The target is a YecA family protein from Inhella, or possibly one domain of it.

Target sequence: MQLPHYQANGPIDPLSDEELGELDDALTDLPRGDALNIEALDGYLCALLLAPQPVAQVAPEVWMPPIWGGDAPDPFASGKQRKRAVLAILRHLRALDADLHDHPERWEPILSLAEDERGERVDATDWCAGFLLGMAVDAPGWSARTGEAAWQELMAAVQFLGADDEALSEADRQRRADLPEVDALSRRVPECVLALAAN

The starting design is a 76-residue minibinder: MRLFLMLYLEDEDGEIVPIKFIFQDDVELAIAAARRSLRRVLRRAGDTDEEKFERLYEQAKEELRAYYERLARRAR

Folding the sequences together gives this model.
């Protein structure tokens, strides 16, 4: 079945928190276990929107299948489940697009919150992993942005928080186990995204 | 944003077992969501040890009850 193109001028119909949870369940319950959760999806879509190449010009067969781990084979139990997930993803993308480009004061990323004896900590590691994956869709475009200060600040956090363990040095793996440092860097991510979107 | 709540559970070997799930207004719903998340995480790791699951689940319940009590106190 053909995947729909993203329509940048389509209607804005954000997912409710319940619908976001349903999408998260639908993706994370897929049998191969390599689908993005909703936090990683949010980061993935954000990277697509901040990339120089407009998402509407990217064939949906290029950017959608990585979200559920690819189509070889198609992991969905039915075409109805697949269609429901695809439409939910497009609704979320449209709402993010409107927030990041038109109403940045309303934009809020989907990040995890942890609690300990000192209070609440933010954890953006899954979001950042998704962002890195989304950058790969327009790798040449992102290369053109490497000179921007906002890019450099964002990438310092995103590459550290989002990297696979195998890509980190032993010292950095130990740093990423330091939950206060993860919190501090995770809280920087939204500021850096907004700064980058403003350029 | 606080869409997802994350817990860092610790097994007997000192390894961290992170679980996450959609934030819930009701602690019992959060406990149910945590149970599903923990099952998913352990299944993906191929870990079928039911005693380990039960210990981690009790840890999650205790942390969630304490967390929701703190939220209720802050709202007053």
């Amino acid at each position: 079945m053909q995947l729909p193109h993203y329509q940048a001028n389509g209607p804005i119909d954000p997912l409710s928190d319940e619908e976001l949870g349903e999408l998260d369940d639908a993706l994370t319950d897929l049998p191969r276990g390599d689908a993005l959760n909703i936090e990683a999806l949010d980061g993935y879509l954000c990277a697509l929107l901040l990339a120089p190449q407009p998402v509407a010009q990217v064939a949906p067969e290029v950017w959608m299948p990585p979200i559920w781990g690819g189509d070889a084979p198609d992991p969905f139990a039915s075409g109805k489940q697949r269609k429901r997930a695809v439409l939910a993803i497009l609704r979320h993308l449209r709402a993010l697009d409107a927030d990041l480009h038109d109403h940045p004061e309303r934009w809020e990323p989907i990040l995890s919150l942890a609690e300990d004896e000192r209070g609440e900590r933010v954890d953006a590691t899954d979001w950042c992993a998704g962002f890195l994956l989304g950058m790969a869709v327009d790798a040449p475009g992102w290369s053109a942005r490497t000179g921007e200060a906002a890019w450099q600040e964002l990438m310092a956090a995103v590459q550290f928080l989002g990297a696979d363990d195998e890509a980190l040095s032993e010292a950095d793996r130990q740093r990423r186990a330091d939950l206060p440092e993860v919190d501090a860097l995770s809280r920087r991510v939204p500021e850096c995204v907004l700064a980058l979107a403003a350029n | 944003m606080r869409l997802f709540l994350m817990l860092y559970l610790e097994d007997e070997d000192g390894e961290i077992v992170p679980i996450k799930f959609i934030f819930q207004d009701d602690v019992e719903l959060a406990i149910a969501a945590a149970r599903r998340s923990l099952r998913r995480v352990l299944r993906r790791a191929g870990d079928t040890d039911e005693e380990k699951f039960e210990r981690l689940y009790e840890q999650a319940k205790e942390e969630l009850r304490a967390y929701y009590e703190r939220l209720a106190r802050r709202a007053r």

The site spans a target helix running from about Asp17 to Asp29, a neighbouring helix bearing Glu39, and a strand from Leu111 to Glu115. All structures and outcomes here come from computation, not experiment. Each variant mutates the parent, the best binder so far, which stays in place unless a variant improves on it.

What is the net effect on binding of F4L, in the binder's first strand, with Y67E, in its second helix? The parent has no reliable pose, so neither old residue has known contacts.

Prediction: No net effect. Replacing both aromatic rings leaves the binder's placement uncertain.

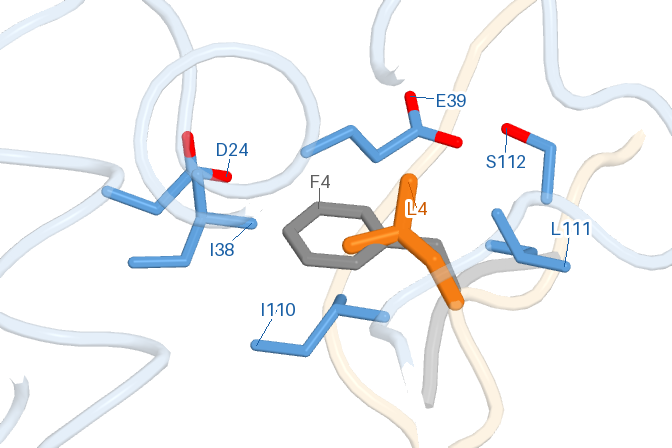
F4L near target Asp24, Ile38 and Glu39, with the old side chain gray, the new one orange and target residues blue. These views use one predicted model apiece and draw its polar contacts as dashes; the discussion ignores those that don't recur across predictions.

Verdict on M1Y, at the binder's N-terminus, with R70K, in its second helix? Neither old residue has a defined partner.

Prediction: Neutral. Adding a ring and swapping one positive side chain for another yields no settled pose.

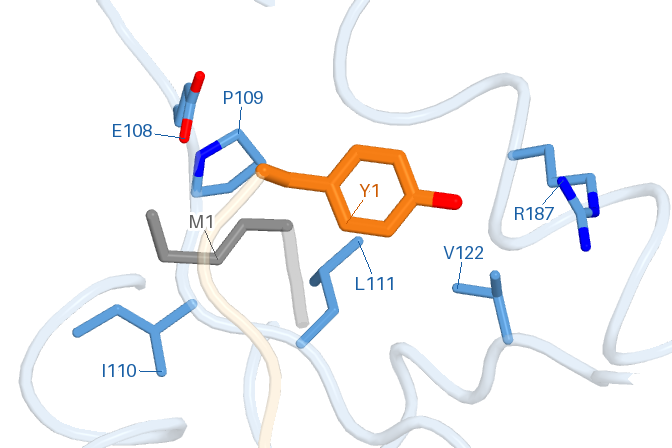
M1Y near target Glu108, Pro109 and Ile110.

Consider M6Q, which replaces a first-strand methionine with no established contacts. Does it raise, lower or preserve binding?

Prediction: Preserves it. Glutamine is similar in length and more polar, but the binder still does not dock convincingly.

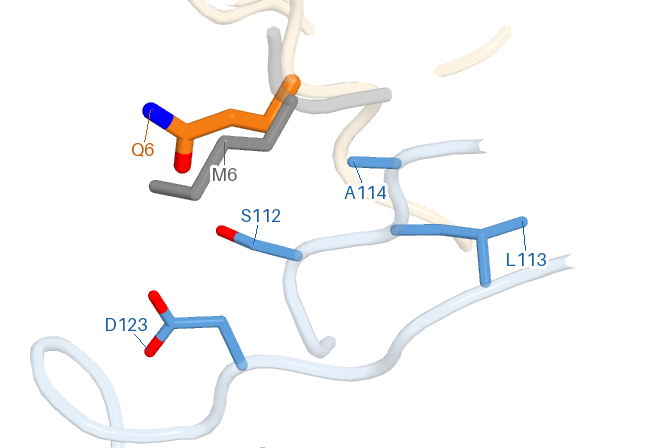
M6Q near target Ser112, Leu113 and Ala114.

Weaker or stronger: the binder with M1A and, in its first helix, R44E? Contacts for both old residues are unknown.

Prediction: Neither. With no dependable pose before or after, this says little about the charge reversal.

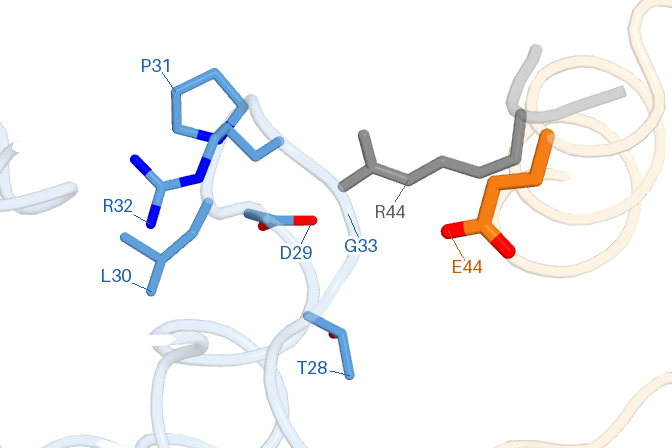
R44E near target Thr28, Asp29 and Leu30.

How does binding change with L5V in the first strand and R70N in the second helix? Neither position has an assigned partner.

Prediction: A net loss. The variant also lacks a trustworthy pose, so contacts cannot explain the drop.

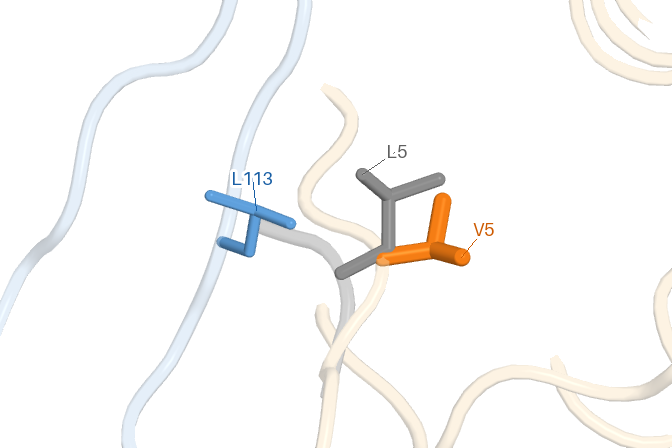
L5V near target Leu113.

Verdict on K20W with I22N? Both old residues lie in the binder's second strand, with no defined contacts.

Prediction: Detrimental. The pose remains unresolved. Losing a positive charge near an acidic target may hurt, as may losing a hydrophobic side chain, but the two cannot be separated.

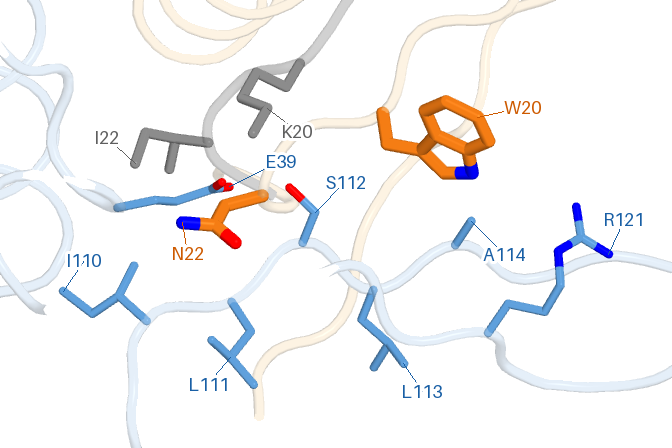
K20W and I22N near target Glu39, Ile110 and Ser112.

Consider L3V with M6Q, at first-strand positions without established contacts. Does the pair raise, lower or preserve binding?

Prediction: Raises it, and this variant becomes the parent. A credible pose appears, with Val3 resting against target Leu113 and the Gln6 backbone hydrogen-bonding to that residue's backbone. Since M6Q alone changed little, L3V seems necessary, whether by itself or together with Gln6. Valine favors strand geometry and may help the binder pair with the target's strand.

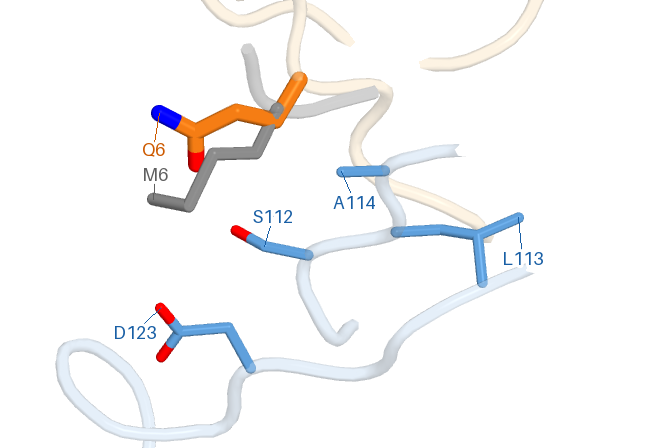
M6Q near target Ser112, Leu113 and Ala114.

Weaker or stronger: the binder with R40K and R44E in its first helix? Arg40 forms salt bridges with target Asp25 and Asp29, and both packs against and hydrogen-bonds to Thr28. Arg44 hydrogen-bonds to the backbone of target Thr28, Leu30 and Pro31.

Prediction: Weaker. The pose becomes uncertain again. Lysine may not reproduce arginine's hydrogen bonds, and glutamate may be repelled by the acidic helix, so either mutation could be responsible.

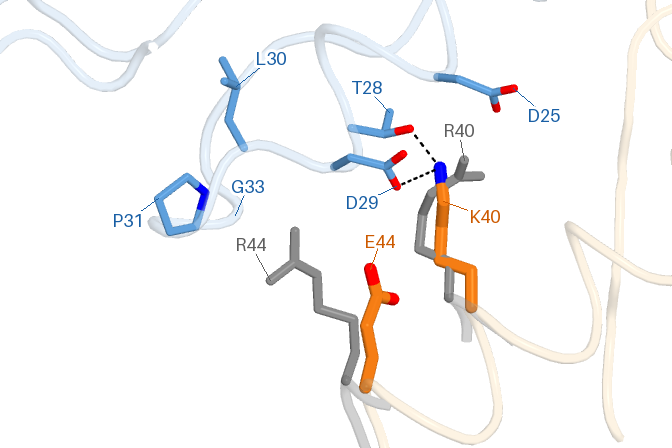
R40K and R44E near target Asp25, Thr28 and Asp29.

What is the net effect of F4V with E63K? Phe4 lies against target Asp24, Asn37, Ile38 and Glu39, and its backbone pairs with Leu111 and Leu113. Glu63, in the binder's second helix, has no lasting target contact.

Prediction: A large gain, and both mutations carry forward. Val4 keeps the backbone pairing but packs only against Glu39, while Lys63 has no steady partner. Binder Gln6 now touches target Ala114, and binder Lys20 loses a hydrogen bond to target Ser112. These contacts do not explain so large a gain. Removing a ring from polar surroundings could help, as could making the binder more positive, but neither mutation is tested alone.

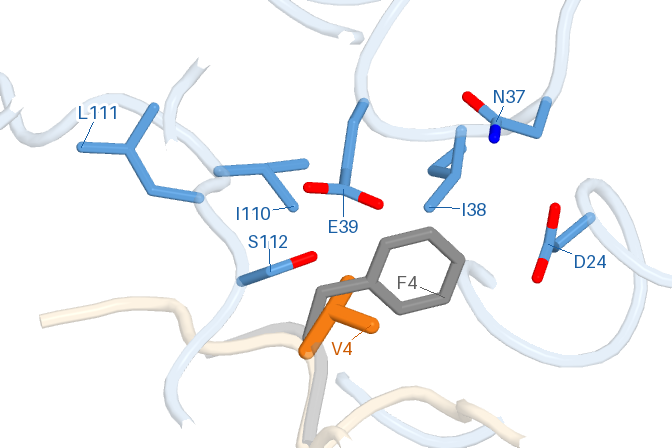
F4V near target Asp24, Asn37, Ile38 and Glu39.

Verdict on R44K? The parent's arginine hydrogen-bonds to the target backbone at Thr28, Leu30 and Pro31.

Prediction: Neutral. Lysine retains only the bond to Thr28, suggesting that the others add little.

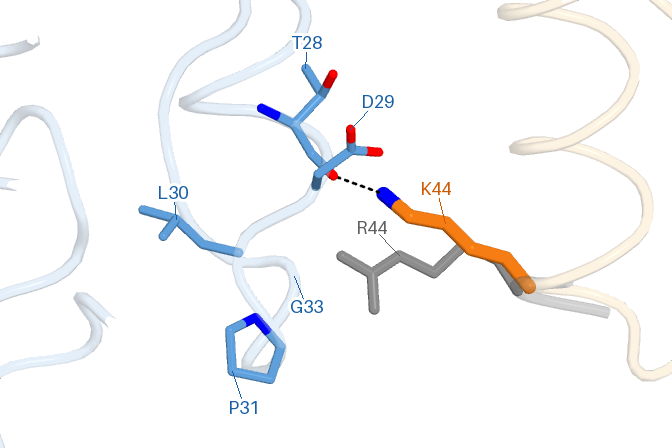
R44K near target Thr28, Leu30 and Pro31.

Consider R40E, which replaces the arginine engaging target Asp25, Thr28 and Asp29. Does it raise, lower or preserve binding?

Prediction: Lowers it sharply. Glu40 loses those interactions and sits close to the like-charged Asp29. Binder Arg43 also loses its salt bridge to Asp29, and binder Gln24 its contacts with target Asp17. Repulsion probably unsettles the binder along this whole acidic helix.

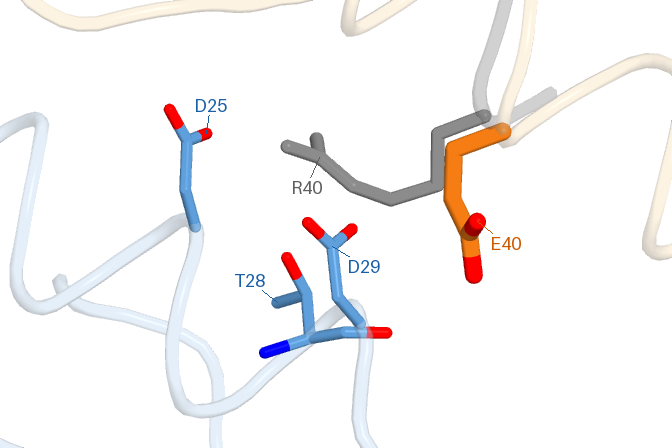
R40E near target Asp25, Thr28 and Asp29.

Weaker or stronger: the binder with V4R and E51D? Val4 touches target Glu39 and pairs with the target strand, while second-helix Glu51 has no steady partner.

Prediction: Neither. Arg4 keeps the pairing and forms salt bridges with target Asp24 and Glu39, and Asp51 stays free. Elsewhere, binder Leu5 meets target Leu113 and Lys20 regains Ser112, but the binder's hydrogen bonds to Glu108 and packing on Ala114 disappear. Gains and losses may cancel, and position 4 apparently has room for a long side chain.

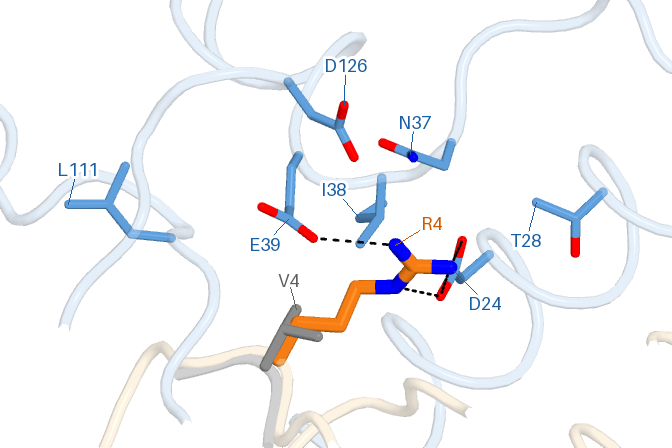
V4R near target Asp24, Asn37 and Glu39.

What is the net effect of I22V? This second-strand isoleucine packs against target Asp17, Leu20, Gly21 and Ile38.

Prediction: A net gain, making this the parent. Val22 touches only Leu20 and Gly21, and binder Arg2 loses a backbone hydrogen bond to target Glu108. The shorter hydrophobic side chain may fit more comfortably against the helix, though the contacts alone do not account for the improvement.

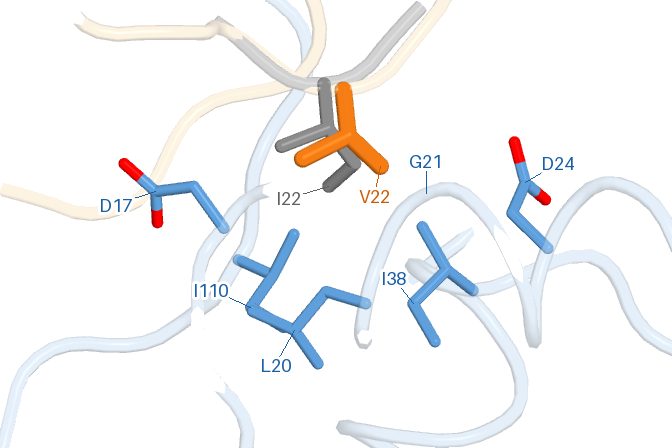
I22V near target Asp17, Leu20, Gly21 and Ile38.

Verdict on R44Q with R74D? Arg44 bonds to the target backbone at Thr28, Leu30 and Pro31, and second-helix Arg74 forms salt bridges with target Glu115 and Glu120.

Prediction: Neutral. Gln44 only grazes Thr28, Asp74 has no stable partner, and binder Met1 loses its backbone bond to target Glu108. Both arginines appear dispensable, perhaps because exposed polar contacts compete with water.

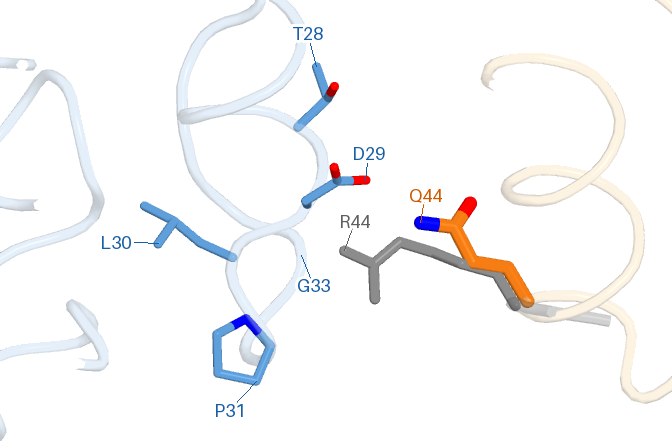
R44Q near target Thr28, Leu30 and Pro31.

Consider F23H, at a binder loop residue that only brushes target Asp17. Does it raise, lower or preserve binding?

Prediction: Preserves it. Histidine makes the same glancing contact, so the ring's chemistry probably matters little.

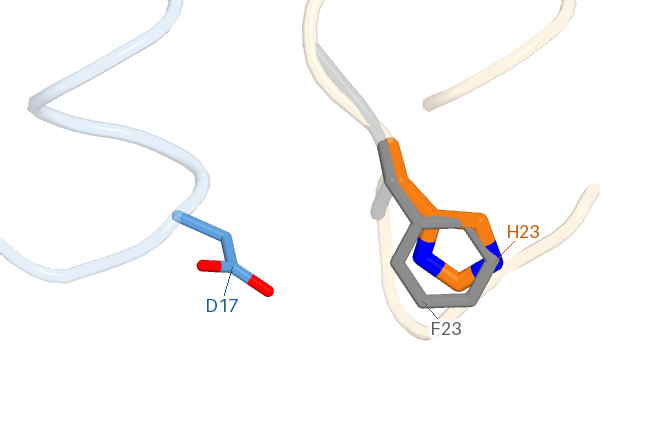
F23H near target Asp17.

Weaker or stronger: the binder with R40Q and R44K? Arg40 bridges target Asp25 and Asp29 and contacts Thr28, while Arg44 bonds to the nearby target backbone.

Prediction: Weaker. Gln40 hydrogen-bonds to Thr28 and Asp29 but cannot form salt bridges, and Lys44 hardly reaches Thr28. Because R44K was neutral in an earlier parent, the lost charge at position 40 is the likelier cause.

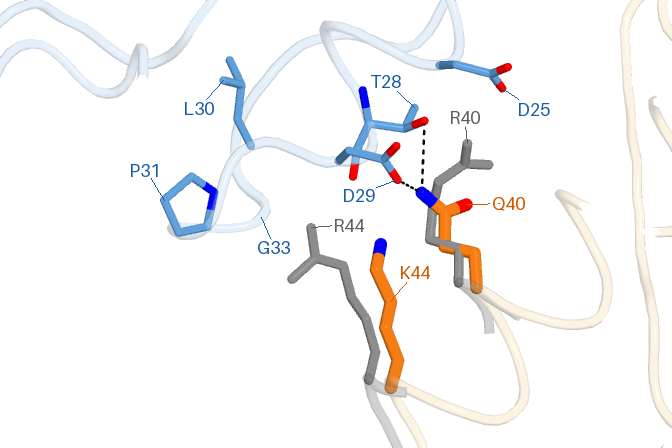
R40Q and R44K near target Asp25, Thr28 and Asp29.

How does binding change with D25E and R70Q? The binder's loop residue Asp25 sits near the like-charged target Asp17, and Arg70 forms a salt bridge with target Glu115.

Prediction: No net effect. Glu25 has no persistent target contact, and Gln70 only skims Glu115. Relieved repulsion may offset the lost salt bridge, or both may be minor.

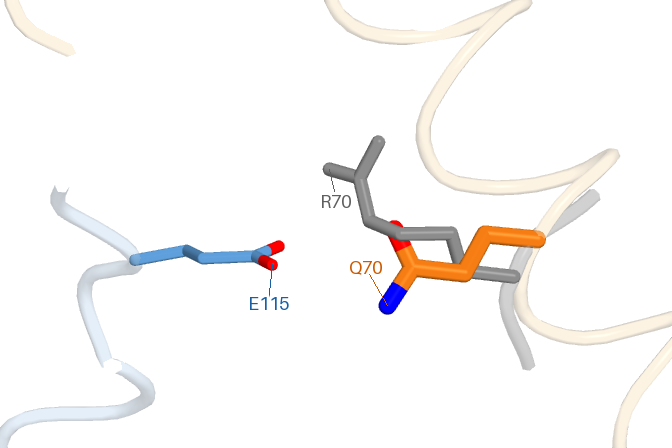
R70Q near target Glu115.

The best design carries L3V, F4V, M6Q, I22V and E63K. It has a confidently modelled interface and is predicted to bind far better than the start.

Final sequence: MRVVLQLYLEDEDGEIVPIKFVFQDDVELAIAAARRSLRRVLRRAGDTDEEKFERLYEQAKEKLRAYYERLARRAR

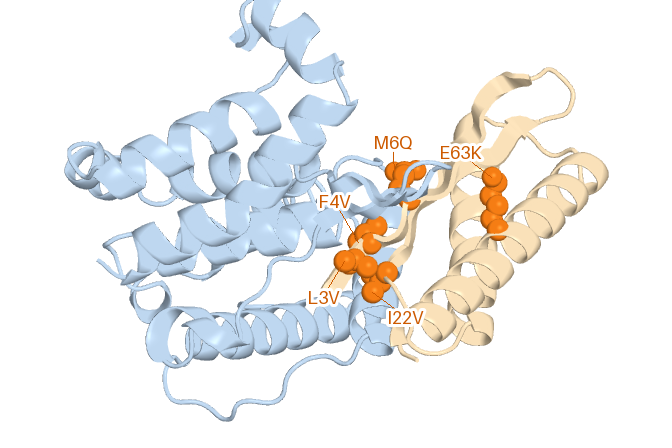
The final complex, with the target pale blue, the binder pale orange and side chains that differ from the start as orange spheres.

Against this target, the predictions favor a binder strand that pairs, through the backbone of positions 4 and 6, with target Leu111 and Leu113. Valine at binder position 3 packs on Leu113, and position 4 accepts valine or arginine. At position 22, valine is preferred to isoleucine against target Leu20 and Gly21.

The predictions also favor positive side chains facing the target's acidic patches, above all Arg40 against Asp25 and Asp29. In the model, binder Arg36 and Arg43 flank it, and binder Lys20 pairs with target Glu39 and Asp126, though none of these is tested alone. Binder positions 23, 44, 70 and 74 appear more forgiving. The main thing to avoid is replacing Arg40: every such variant of a docked parent is predicted to bind more weakly, and glutamate markedly so.